# Residue replacements in a minibinder against a YubB domain protein

The target was a YubB ferredoxin-like domain-containing protein from Bacteroidota.

Target sequence: MTKLWTTEEINEYETLFKTSQAFIGQKIEKISFYLDKDDIDFNEQPNQYGKSLLNAIEIEISRESYCLGNLFFGQNYDGLNVLFGKTTDFENVEGKKLASYPSEIVGKQITKTVIYWTKSNWGKYFVPQEIEFRSENSFFICSAIEVNNGELNCTLTDEMLVVENDLTLQKFQLGQYGIGKNERYVFENLEELIENEKNIN

Starting binder sequence: SETIYQILARLLKVRILTKFPDLSGIDFDDVESEEELNDLMDELADIKDANEDPEVRRKMRKVLYVMREMEKRKLARQQ

All structures and changes in binding described here came from computation, and none was measured.

1. The first mutant combined K62R and R77M in the binder's third helix. K62 had hydrogen-bonded to the backbone of target L54 and D158, and R77 had rested against target Q75. Predicted binding was improved, making this the running best. R62 kept both bonds and added one to the backbone of target N70, while M77 still touched target Q75. Arginine's extra hydrogen-bond donors may explain the gain, though neither replacement was tested alone.

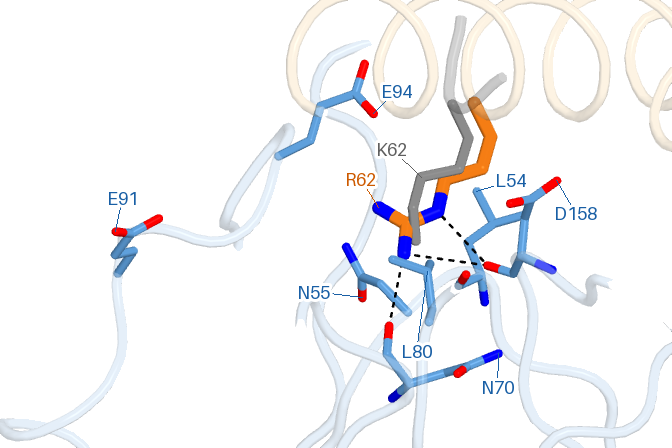
K62R beside target L54, N70 and D158, with the old side chain gray, the new one orange and target residues blue. Only one of the repeated predictions is pictured each time, with dashes for its possible hydrogen bonds; the text goes by what most predictions agree on, which may be fewer bonds.

2. R10H and L11E altered the first helix, where R10 had no lasting target contact and L11 lay against target D78 and L156. The mutant came out behind the running best in the prediction. E11 only grazed target L156, and binder K74 lost its salt bridge to target D78. A carboxylate probably suited this spot between a leucine and an aspartate poorly, although R10H may have contributed.

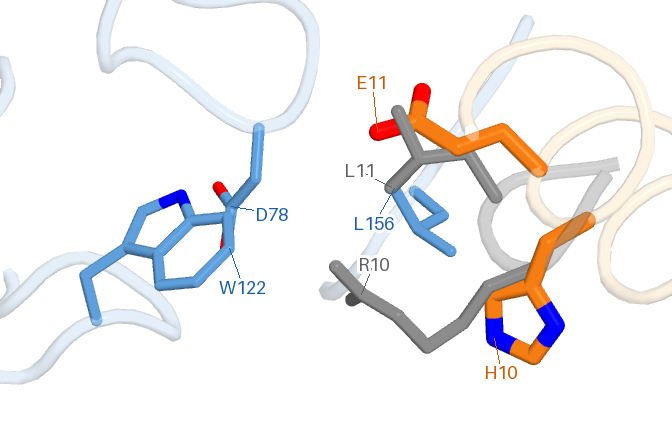
L11E and R10H with target D78, W122 and L156.

3. R15Y and R58K replaced two arginines. R15 had formed a salt bridge with target D158 and a hydrogen bond to the backbone of target D78, while R58 had paired with target D39. Predicted binding was greatly reduced. The mutant could not be placed reliably on the target, so its contacts were unknown. Losing the charge at position 15 was a plausible cause, but could not be separated from R58K.

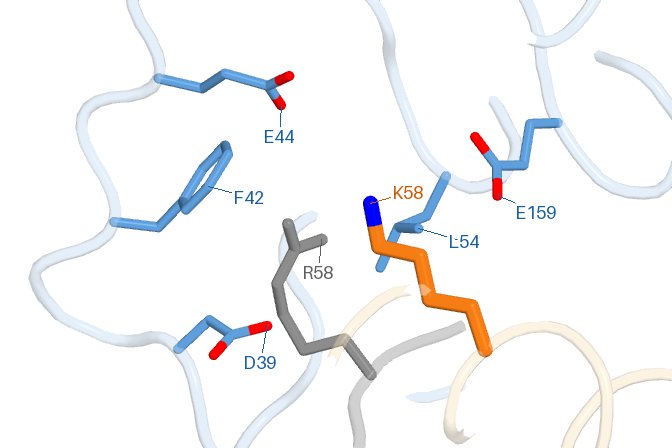
R58K overlaid on the earlier pose, near target D39, F42 and L54.

4. R62W replaced the arginine that hydrogen-bonded to the backbone of target L54, N70 and D158. It was predicted to diminish binding. W62 lay against target L54, N55 and D158 and retained the backbone bonds except that to target N70. This suggested that added bulk could not substitute for arginine's charge and spread of donors.

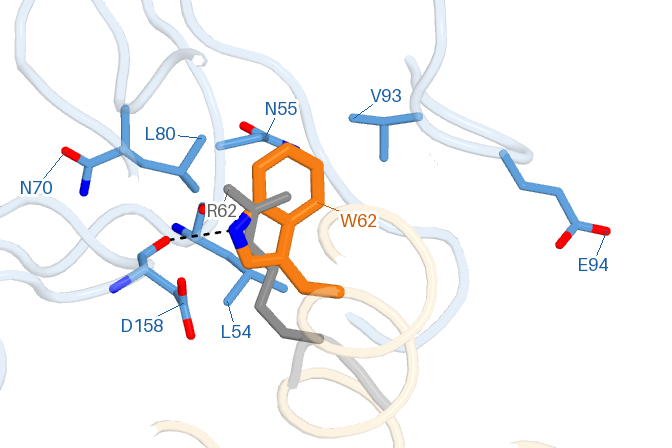
R62W among target L54, N55, N70 and D158.

5. L11P, R62W and K74L were made together. L11 had touched target D78 and L156, R62 had bonded to the target backbone, and K74 had paired with target D78. The mutant was predicted to bind far more weakly. P11 hardly reached target L156, W62 kept a backbone bond only to target D158, and L74 met target Y77 in place of the salt bridge. Since R62W alone cost less, proline's disruption of the helix or the lost charge pair probably added to the damage.

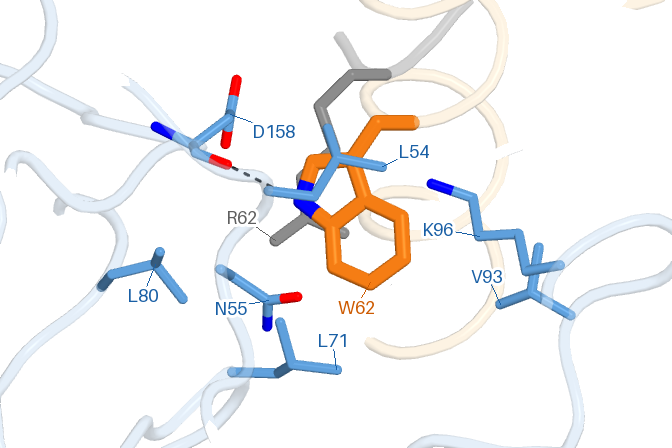
R62W with target L54, N55, V93 and D158.

6. K59M changed a lysine that formed a salt bridge with target E159 and hydrogen bonds with target N148 and the backbone of target V147. This single replacement sharply reduced predicted binding, and no dependable complex emerged. Methionine has a similar length but neither charge nor a side-chain donor, so lysine's amino group appeared to be what mattered.

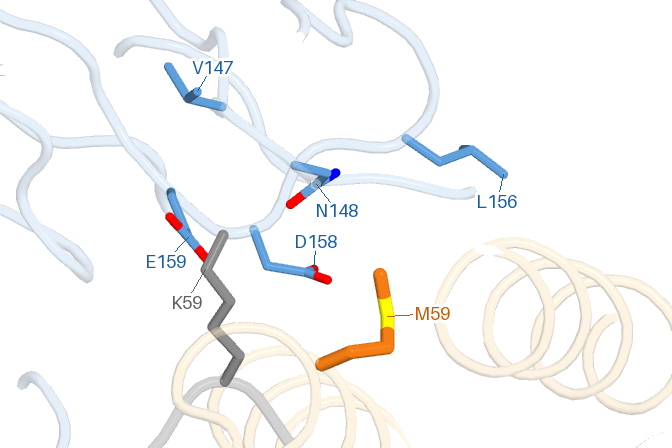
K59M superimposed on the earlier pose, beside target V147, N148 and E159.

7. R15H exchanged the arginine that linked target D158 with the backbone of target D78 and lay along target L156. The mutant came out far behind in the prediction. H15 still touched target L156 and hydrogen-bonded to target D158, but the salt bridge and backbone bond were gone. Histidine, shorter and mostly neutral, apparently could not span the two target loops.

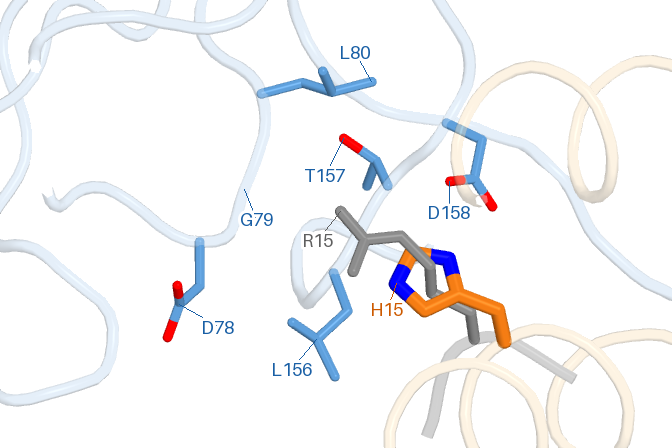
R15H near target D78, L156 and D158.

8. R61Y and R73H came next. R61 had formed salt bridges with target D36 and D38, while R73 had lain against target F72 and bonded to the backbone of target G74. Predicted binding was reduced. Y61 merely brushed the aspartates, and H73 kept only the contact with target F72. Either loss of polar interactions could have been responsible.

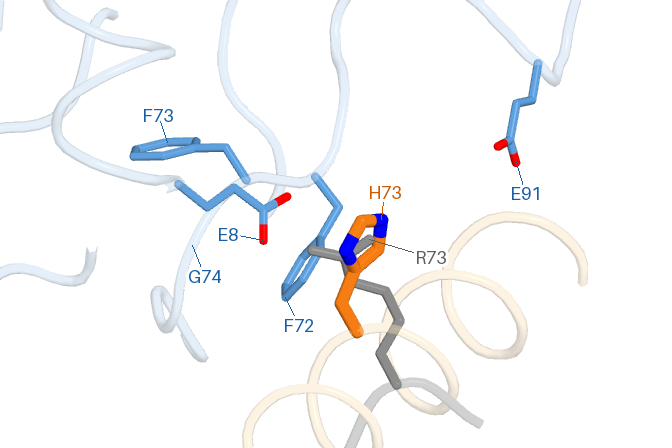
R73H beside target F72 and G74.

9. K19R was paired with R62L. K19 had made salt bridges with target E146 and D158, and R62 had bonded to the backbone of target L54, N70 and D158. The pair was predicted to diminish binding severely, leaving the binder's placement uncertain. Leucine's side chain cannot donate hydrogen bonds, which made it the likelier cause, although a bulkier residue at position 19 might also have fitted badly.

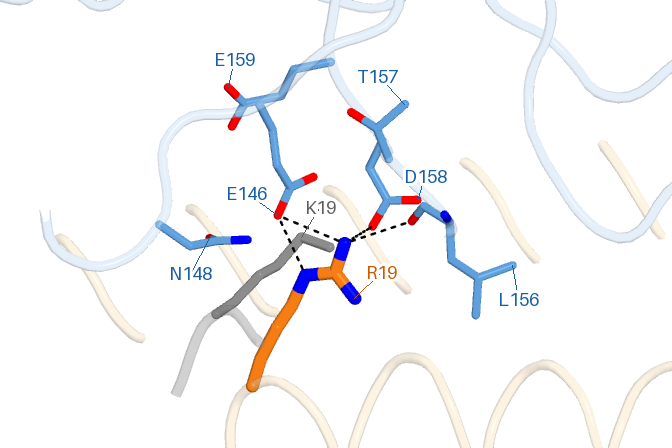
K19R with target E146, N148 and D158.

10. This mutant carried T18N, R58Y and K59R. T18 had touched target N153, R58 had contacted target D39 and L54, and K59 had engaged target V147, N148 and E159. It was predicted to bind more tightly and became the running best. The backbone of N18 hydrogen-bonded to target N148, and Y58 lay across target D36, D38, D39 and F42. R59 preserved lysine's hydrogen bonds and salt bridge. Broader packing by the aromatic ring, with the charge at position 59 intact, may have helped, but the three effects were not separated.

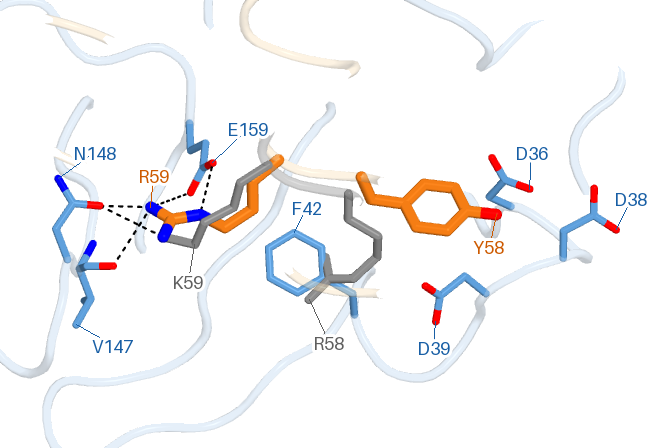
R58Y and K59R with target D36, D39, F42, N148 and E159.

11. E69I and K74A changed residues that rested against target F72 and Y77, respectively. Predicted binding was greatly reduced, and the mutant had no trustworthy bound position. The old contacts did not readily explain so large an effect.

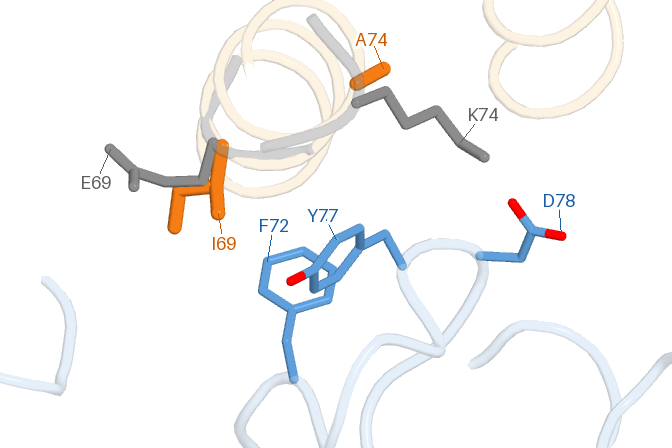
E69I and K74A overlaid on the earlier pose, near target F72, Y77 and D78.

12. L37F lay in the second helix, where L37 made no persistent contact with the target. The replacement was predicted to boost binding and was carried into the running best. F37 also lacked a stable target contact. Elsewhere, binder R57 gained a salt bridge to target D39, and binder Y58 gained a hydrogen bond to target N55 while leaving target D38. The ring may have adjusted packing between the binder's helices, but no direct contact explained the gain.

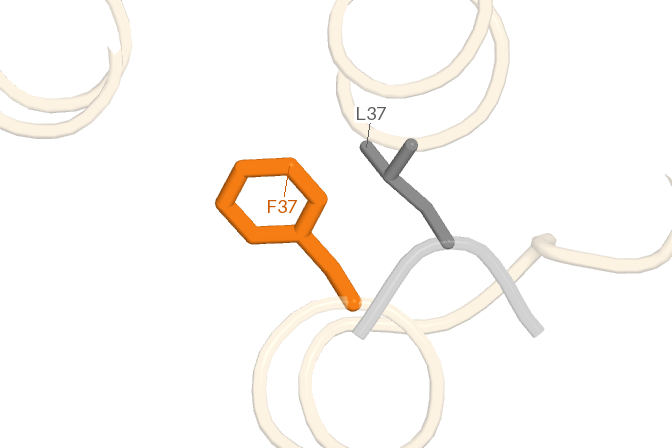
L37F, with no target residue near enough to be drawn.

13. E55A and M77R replaced a glutamate lying against target F42 and a methionine that grazed target Q75. Predicted binding was essentially unchanged, so the running best stood. A55 still touched target F42, and R77 hydrogen-bonded to target N76. Unless their effects cancelled, both positions were tolerant, which pointed toward K62R as the useful replacement in the first mutant.

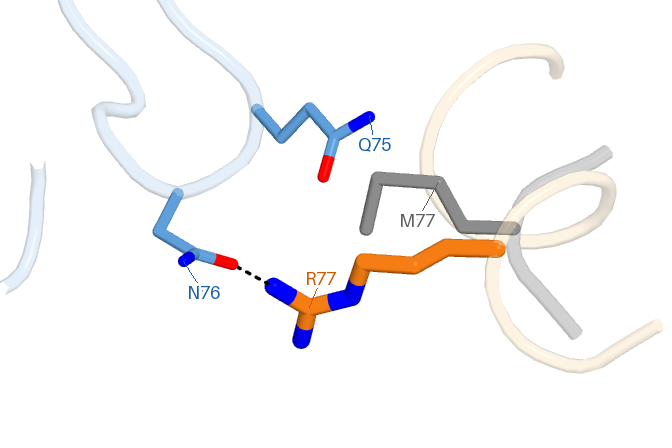
M77R beside target Q75 and N76.

14. R59M replaced the arginine that paired with target E159, hydrogen-bonded to target N148 and touched target L54. The mutant was predicted to bind much more weakly, with no reliable arrangement on the target. The result echoed K59M and supported a need for a positively charged hydrogen-bond donor here.

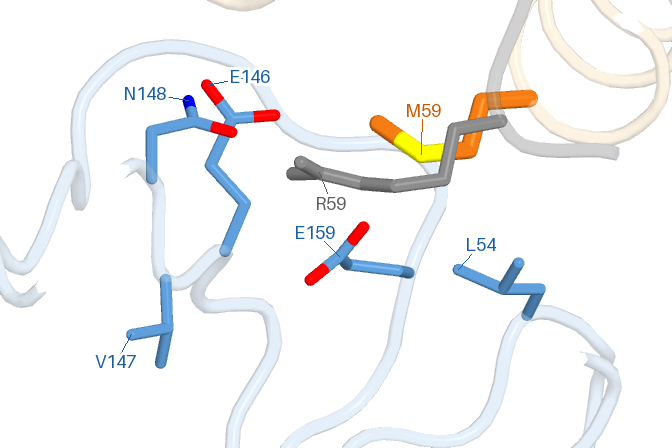
R59M near target L54, N148 and E159.

15. R57M, Y58E and R59N altered consecutive residues. R57 had paired with target D39, Y58 had contacted target D36, L54 and N55, and R59 had paired with target E159. The mutant fell far behind in the prediction, and its contacts could not be assigned. Removing two positive charges and adding a negative one probably set the helix at odds with this acidic surface.

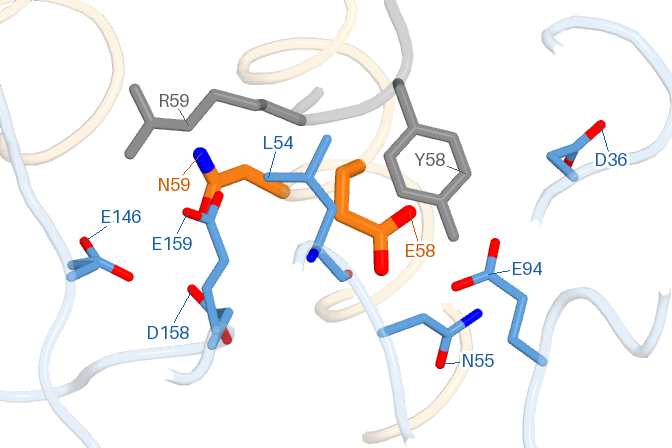
R59N and Y58E superimposed on the earlier pose, with target D36, L54, N55 and E159.

16. Y65N shortened a side chain that only skimmed target N92. Predicted binding stayed about the same, and the replacement was not kept. N65 hydrogen-bonded to target E91, while binder R57 lost its salt bridge to target D39. The two changes may have offset each other, or both may have been worth little.

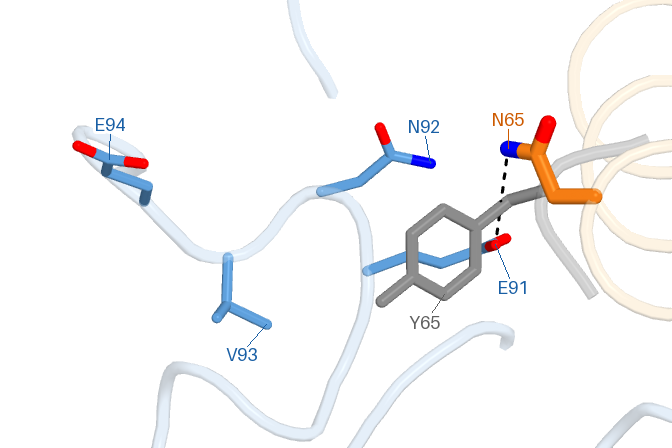
Y65N beside target E91 and N92.

17. P54K replaced a proline in slight contact with target D39. The mutant came out roughly level in the prediction, and the running best was retained. K54 scarcely reached target D39 and F42 and formed no salt bridge, suggesting that positive charge merely near an acid offered little.

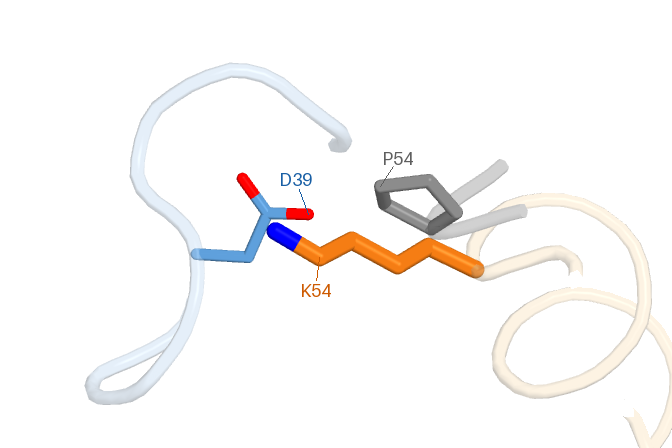
P54K near target D39.

The best design overall was mutant 12, which carried T18N, L37F, R58Y, K59R, K62R and R77M. It was predicted to bind far more tightly than the starting binder, and its interface was modelled with confidence.

Final binder sequence: SETIYQILARLLKVRILNKFPDLSGIDFDDVESEEEFNDLMDELADIKDANEDPEVRYRMRRVLYVMREMEKRKLAMQQ

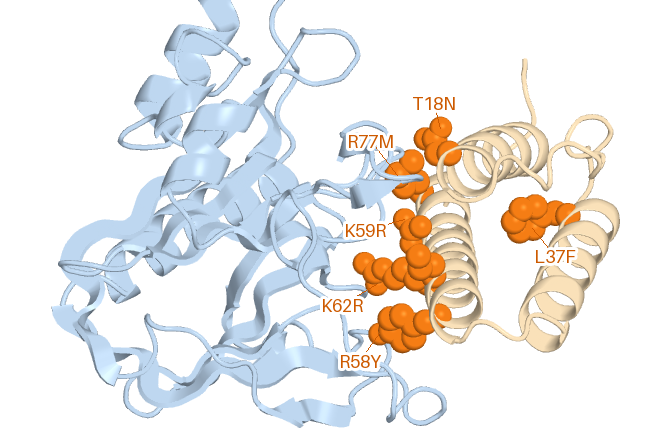
The final complex, with the target pale blue, the binder pale orange and side chains that differ from the start as orange spheres.

The predictions favored long, positively charged side chains on the binder's first and third helices, placed to reach the target's acids and exposed backbone. Single replacements gave the clearest support for arginine at position 15, linking target D158 and D78; lysine or arginine at 59, facing target E159 and N148; and arginine at 62, bonding to the backbone of target N70 and D158. Binder K19, R57, R61 and K74 supplied further salt bridges.

Around these charges, the favored design set binder L11 and V14 against target L156, binder Y58 against target D36 and L54, and binder E69, M70 and R73 around target F72. Phenylalanine was preferred to leucine at binder position 37, away from the interface, while positions 54, 55, 65 and 77 appeared tolerant. The predictions argued against neutral residues at binder positions 15, 59 and 62. Less certainly, because the replacements came in groups, they also disfavored an acid or proline at 11, an acid at 58, and removing the charges at 61 and 73 or at 69 and 74.